The target is the sulfur carrier subunit of molybdopterin synthase from Thermocladium, a small protein involved in making the molybdenum cofactor.

Target sequence: MRIKVWFLATLFNLAGDLWINMAVPDGATINDLLQAISNIKPAVIHAVMDGERLKRDYIITVNGRDIAFLSGSMTVLREGDEVAIFPSLILS

Starting minibinder, 87 residues: MSKREEFLEELRQDAEADYKYIQKHAKDEEERNRLLNKISEAYIAVIIAFRGGITEDDPNYDEKVEEARNKIEKAMEEVIEELKKNQ

The site spans a strand surface bearing target Lys4, Trp6, Trp19, Glu82 and Phe86, loops carrying Leu8, Ala9, Leu18, Asn63 and Gly64, and helical segments contributing Thr10, Phe12, Asn13 and Ile90. The binder meets it with helices 1 and 2.

Each variant is compared with the template, the best design so far. All structures, and every gain, loss or lack of change, are computed rather than measured. Below, residues belong to the binder unless marked as the target's.

## Variant 1

Asn33Gln + Asn37Asp is predicted to be damaging. In the template's helix 2, Asn33 touches target Thr10 and hydrogen-bonds to target Asn13, while Asn37 rests on target Ile90. The variant cannot be placed reliably, but a longer amide might misalign the bond, and a charge may sit poorly against isoleucine.

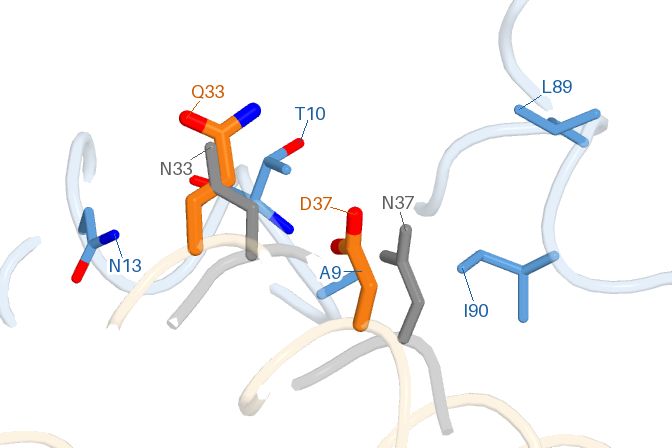
Asn33Gln + Asn37Asp, with old side chains in gray, new ones in orange, and target residues including Thr10, Asn13 and Ile90 in blue. These views use one predicted model apiece and draw its polar contacts as dashes; the text counts only contacts that most of the models share.

## Variant 2

Glu41Asp is computed to be strongly unfavorable. Glu41, on helix 2, only grazes target Ile90 and Ser92, and aspartate keeps its charge while losing one methylene. Such light contacts do not explain the loss, and the variant has no dependable bound structure.

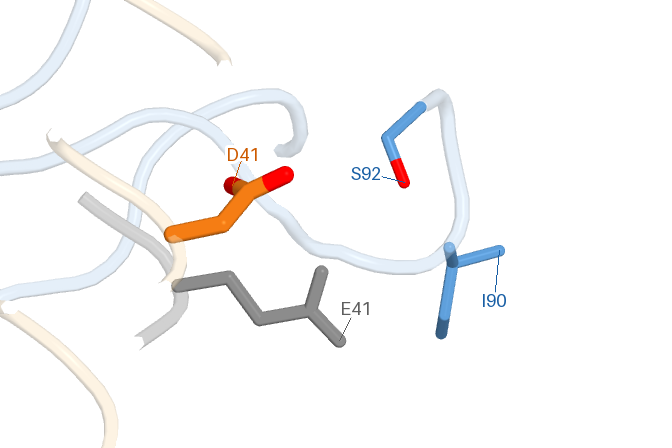
Glu41Asp beside target Ile90 and Ser92.

## Variant 3

Ile47Leu is predicted to stabilize the complex and becomes the template. Both side chains reach from helix 2 to target Trp6, but now Ala15 on helix 1 also meets that ring. Moving the side-chain branch away from the backbone may let the two helices settle more snugly around the tryptophan.

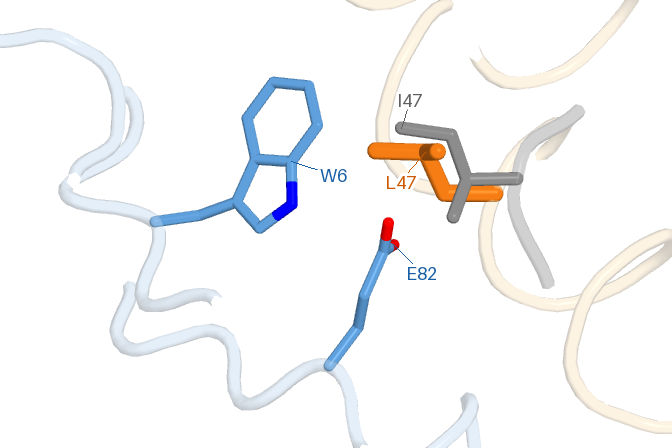
Ile47Leu with target Trp6 and Glu82.

## Variant 4

For Ala15Tyr + Tyr19Trp, the predicted effect is strongly negative. On helix 1, Ala15 lies against target Trp6, while Tyr19 contacts target Phe12 and Leu18 and hydrogen-bonds to the backbone of target Ala9. Both mutations add bulk, so crowding is plausible, although the new contacts are uncertain.

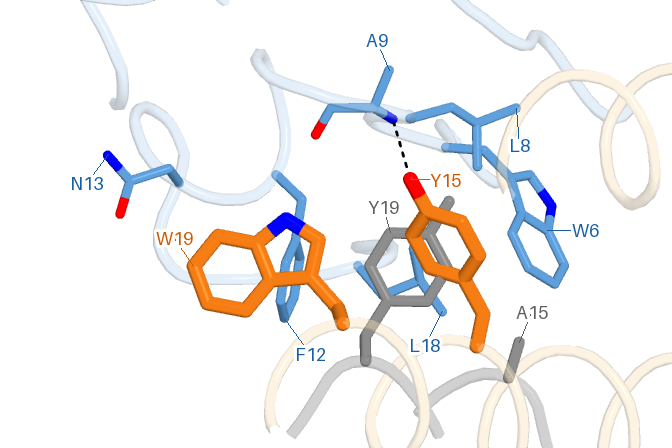
Ala15Tyr + Tyr19Trp among target Trp6, Ala9, Phe12 and Leu18.

## Variant 5

Arg32Tyr + Leu47Val is predicted to be highly damaging, and no convincing arrangement emerges. In the template, Arg32 on helix 2 hydrogen-bonds to target Asn13, and Leu47 covers target Trp6. Valine may fall short of the ring, and tyrosine lacks arginine's flexibility; either could contribute.

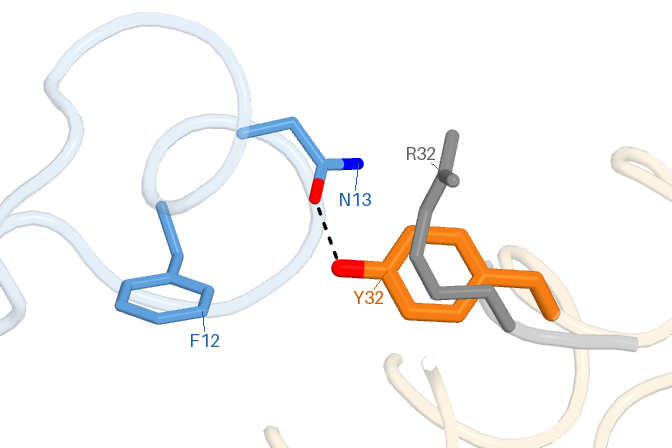
Arg32Tyr near target Phe12 and Asn13.

## Variant 6

Ser40Thr + Ile44Gly is predicted to destabilize the complex greatly. Midway along helix 2, Ser40 hydrogen-bonds to the backbone of target Ala9, and Ile44 nestles among target Leu8, Phe86 and Ile90. The new geometry is unresolved, but glycine removes a hydrophobic side chain and tends to weaken helices, while threonine's extra methyl may crowd the target backbone.

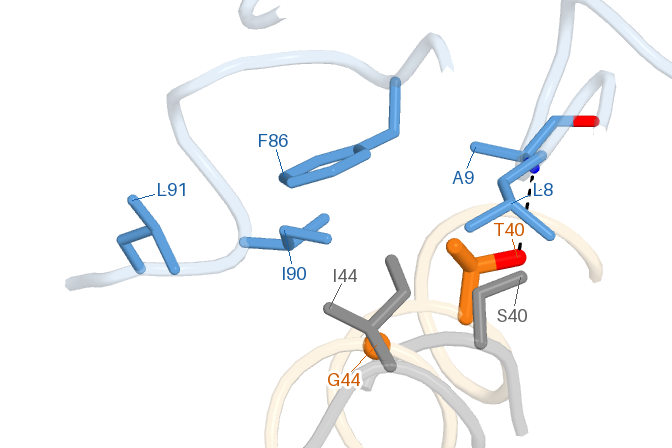
Ser40Thr + Ile44Gly facing target Leu8, Ala9, Phe86 and Ile90.

## Variant 7

Arg32Gln + Arg51Lys is computed to be unfavorable. Gln32 keeps the hydrogen bond to target Asn13 but loses the accompanying packing. Farther along helix 2, Lys51 still touches target Asn63 and Glu82 but lacks arginine's hydrogen bond to the former. Each shorter side chain gives up an interaction, which may account for the decline.

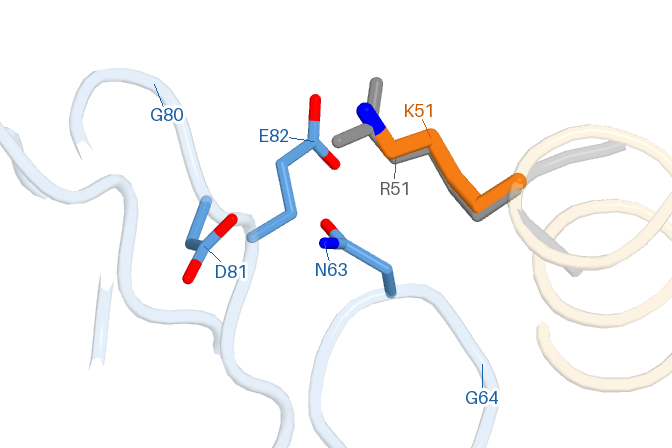
Arg51Lys near target Asn63, Gly64 and Glu82.

## Variant 8

The predicted effect of Glu16Tyr + Ser40Leu is sharply negative. Glu16 on helix 1 lies against target Leu18 and Trp19, and Ser40 sits close to target Ala9. Leucine cannot reproduce serine's hydrogen bond and may not fit, but the complex is poorly defined and the tyrosine could share the blame.

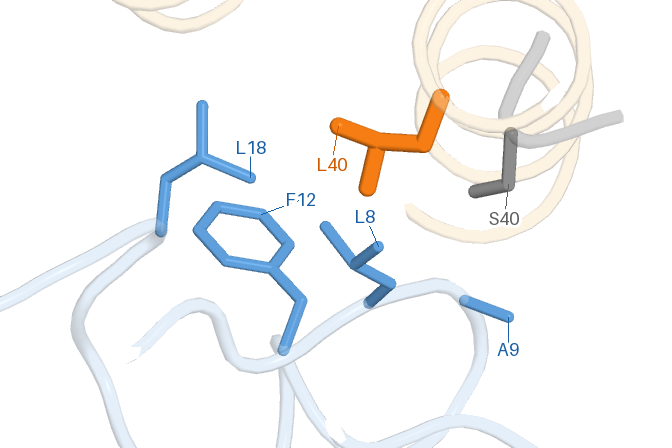
Ser40Leu with target Leu8, Ala9, Phe12 and Leu18.

## Variant 9

Arg12Tyr + Arg51Leu is predicted to be advantageous, and both mutations enter the template. Arg12, on helix 1, contacts target Lys4, Trp6 and Trp19 and forms a salt bridge with target Glu82, but it puts a positive charge beside that lysine. Tyr12 packs against all four, hydrogen-bonds to target Glu82 and adds a backbone hydrogen bond with target Trp19. A neutral ring probably suits this aromatic patch of mixed charge.

Leu51 stays against target Asn63 and Glu82 but gives up a hydrogen bond to the asparagine, and Tyr19 loses its bond to target Ala9. The net gain belongs to the pair of mutations.

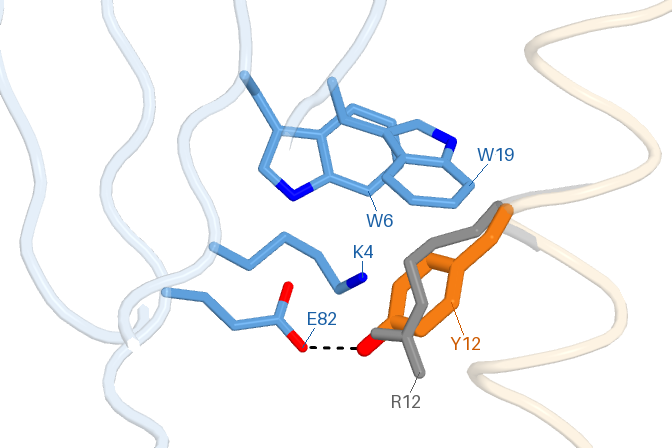
Arg12Tyr among target Lys4, Trp6, Trp19 and Glu82.

## Variant 10

Glu41Asp, made on the updated template, is computed to be unfavorable. Here Glu41 leans on target Ile90, whereas Asp41 makes no lasting contact. Asn37 and Ile44 also lose touch with that isoleucine, suggesting that a small truncation loosens the neighboring interface.

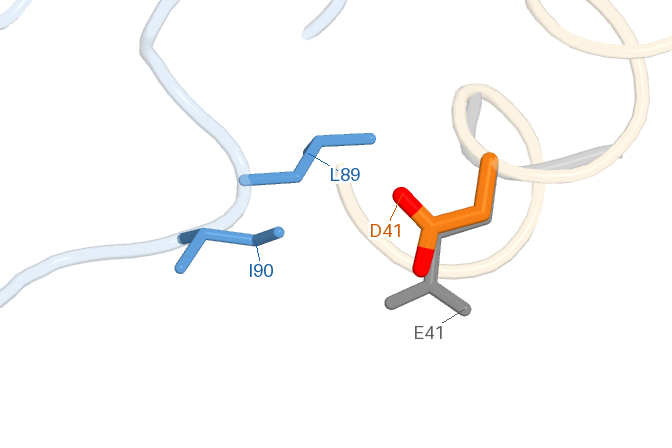
Glu41Asp beside target Leu89 and Ile90.

## Variant 11

Glu16Lys + Ile48Val is predicted to destabilize the complex. Both original residues only brush the target, while Lys16 packs against target Trp19 and Val48 against target Gly64. Tyr19 also regains its bond to target Ala9. However, the hydrogen bond joining the backbones of Gly52 and target Asn63 disappears, which may outweigh the additions.

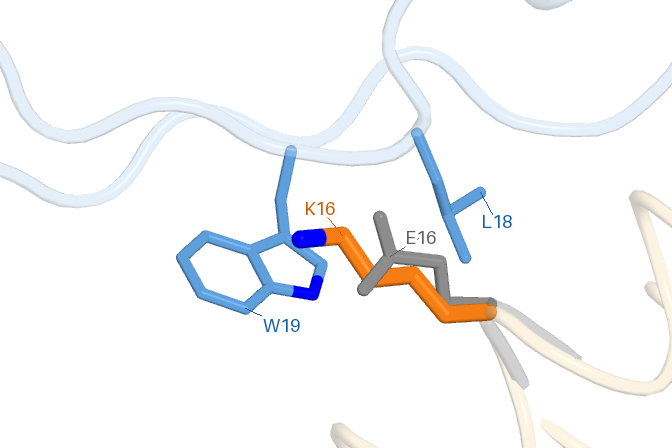
Glu16Lys next to target Leu18 and Trp19.

## Variant 12

Ala26Ser + Lys71Leu is computed to be favorable and is carried forward. Position 26 lies in a loop and position 71 in helix 3, and neither touches the target consistently, before or after. Interface contacts do not explain the gain; an effect on the binder's own fold is possible.

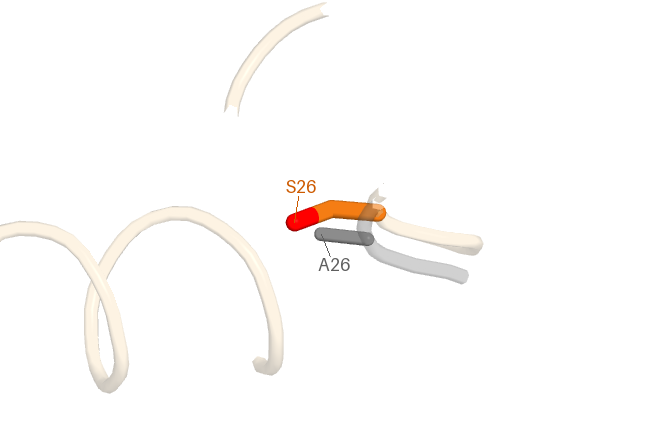
Ala26Ser, with no target residue near enough to draw.

## Variant 13

Arg32Asp + Leu51Ile is predicted to be very damaging. Asp32 hydrogen-bonds to target Asn13 without arginine's packing, and Gln23 replaces Asn33 as another partner of that residue. Ile51 retains contact with target Asn63 and Glu82, but the Gly52 backbone bond is lost, perhaps because isoleucine branches closer to the main chain.

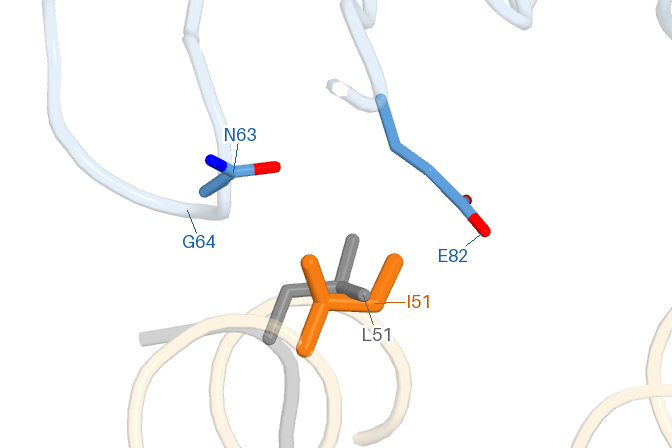
Leu51Ile with target Asn63, Gly64 and Glu82.

## Variant 14

Arg32Ser + Glu41Asp has a strongly negative predicted effect. Ser32 keeps a hydrogen bond to target Asn13, and Gln23 adds one, but arginine's packing is gone. Position 41 still only skims target Ile90, while Ile44 loses that contact. The extra bond apparently cannot make up for the lost packing.

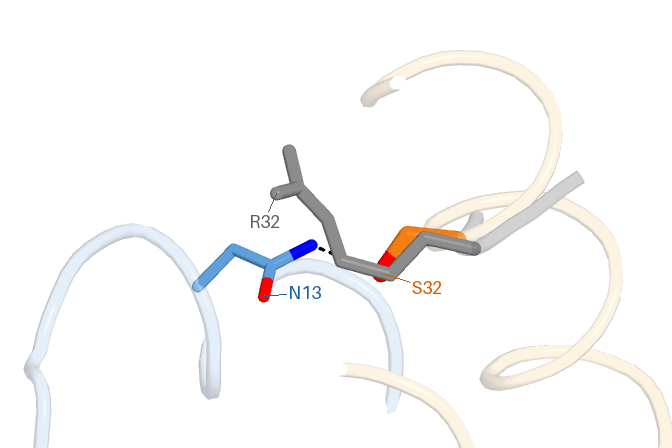
Arg32Ser beside target Asn13.

## Variant 15

Glu41Phe is computed to be highly unfavorable. The ring trades a glancing contact with target Ile90 for packing against target Leu91, and Tyr19 recovers its bond to target Ala9. These gains leave the outcome unexplained. Since aspartate also fares poorly, both glutamate's length and its polarity may matter.

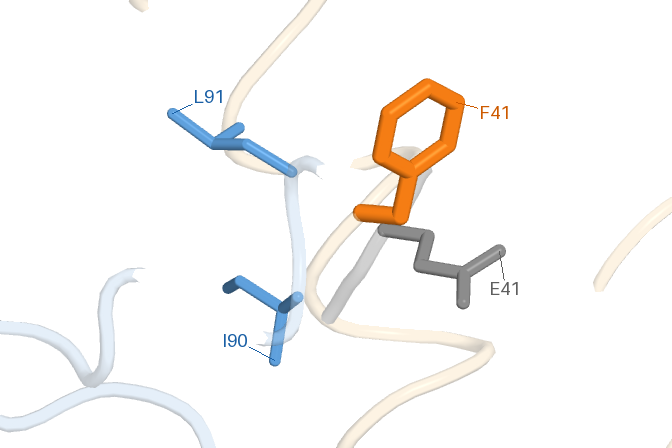
Glu41Phe near target Ile90 and Leu91.

## Variant 16

Leu51His is predicted to destabilize the complex severely. Histidine preserves the contacts with target Asn63 and Glu82 and adds a hydrogen bond to the latter, yet Gly52 loses its backbone bond to target Asn63. This single mutation shows a preference for leucine, possibly because it lets the two backbones meet.

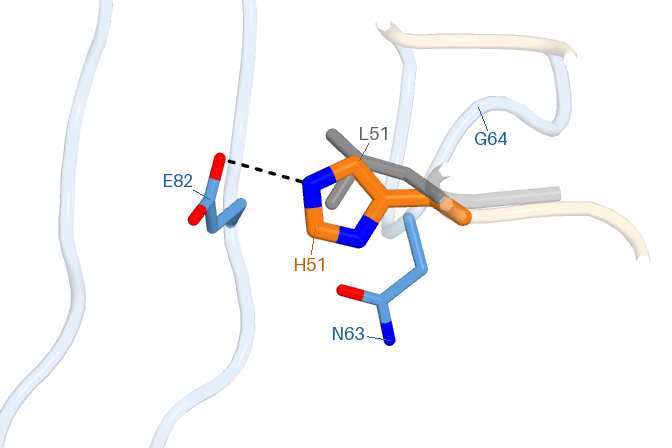
Leu51His facing target Asn63, Gly64 and Glu82.

## Variant 17

For Arg32Tyr + Leu51Met, the predicted effect is large and negative. Tyr32 reproduces both of arginine's contacts with target Asn13, and Met51 adds target Trp6 to leucine's partners. Elsewhere, Tyr12 stops packing against target Glu82, and Gln23 against target Phe12, so the new side chains may displace helix 1.

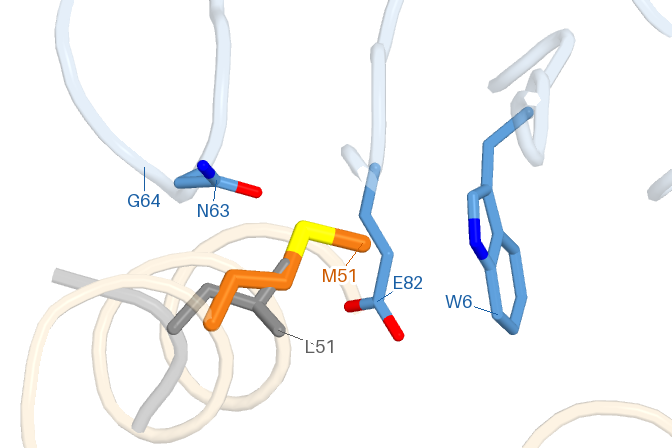
Leu51Met with target Trp6, Asn63, Gly64 and Glu82.

## Variant 18

Tyr12Arg + Leu51Arg, which restores both starting arginines, is predicted to be highly damaging. Arg12 regains its salt bridge to target Glu82, and Arg51 and Tyr19 their hydrogen bonds to target Asn63 and Ala9, respectively. But the backbone bond with target Trp19 goes and positive charge returns beside target Lys4, supporting the interpretation of variant 9.

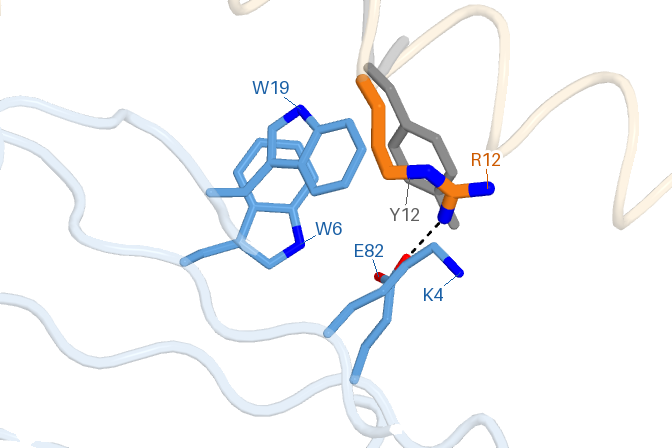
Tyr12Arg among target Lys4, Trp6, Trp19 and Glu82.

## Variant 19

Asn37Trp + Leu47Ile is computed to be strongly unfavorable. Where Asn37 touches target Ile90, tryptophan spreads over target Thr10, Pro87, Ser88 and Leu89. Glu41 gains target Leu89 and Tyr19 bonds to target Ala9, but Ile44 loses target Ile90, suggesting a rearranged edge. Ile47 still meets target Trp6, though it undoes an earlier gain, so tryptophan alone cannot be blamed.

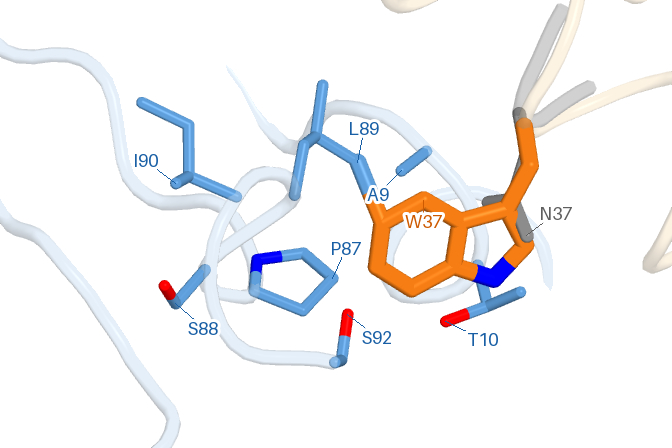
Asn37Trp near target Thr10, Pro87, Ser88, Leu89 and Ile90.

## What the predictions favor

The best design is variant 12, which carries Arg12Tyr + Ala26Ser + Ile47Leu + Arg51Leu + Lys71Leu. It is computed to be far more favorable than the start, with a confidently modelled interface.

Final sequence: MSKREEFLEELYQDAEADYKYIQKHSKDEEERNRLLNKISEAYIAVLIAFLGGITEDDPNYDEKVEEARNLIEKAMEEVIEELKKNQ

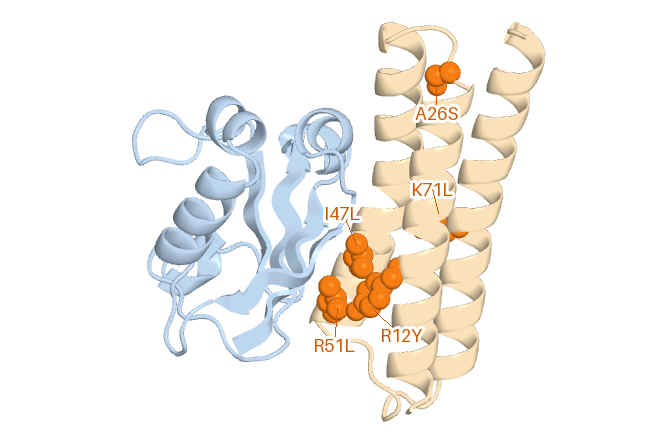
The final complex, with the target pale blue, the binder pale orange, and side chains that differ from the start as orange spheres.

Around target Trp6, the predictions favor leucine at binder position 47 and, as a pair, tyrosine at 12 and leucine at 51 in place of arginines. Near the target's Ala9 and its hydrophobic neighbors, the best design keeps a small hydrogen-bonding Ser40, an aromatic Tyr19 and aliphatic Leu36 and Ile44. It also retains a small Ala15 against target Trp6, with long Arg32 and polar Asn33 engaging target Asn13. Support for these retained residues is less direct: Leu36 is never varied, and the others change only in pairs.

The predictions argue against shortening Glu41 or making it aromatic, placing histidine at 51, and combinations that add bulk at 15, 19, 37 or 40. They favor preserving the packing of Ile44 against target Ile90 and the backbone bond between Gly52 and target Asn63 over simply adding contacts.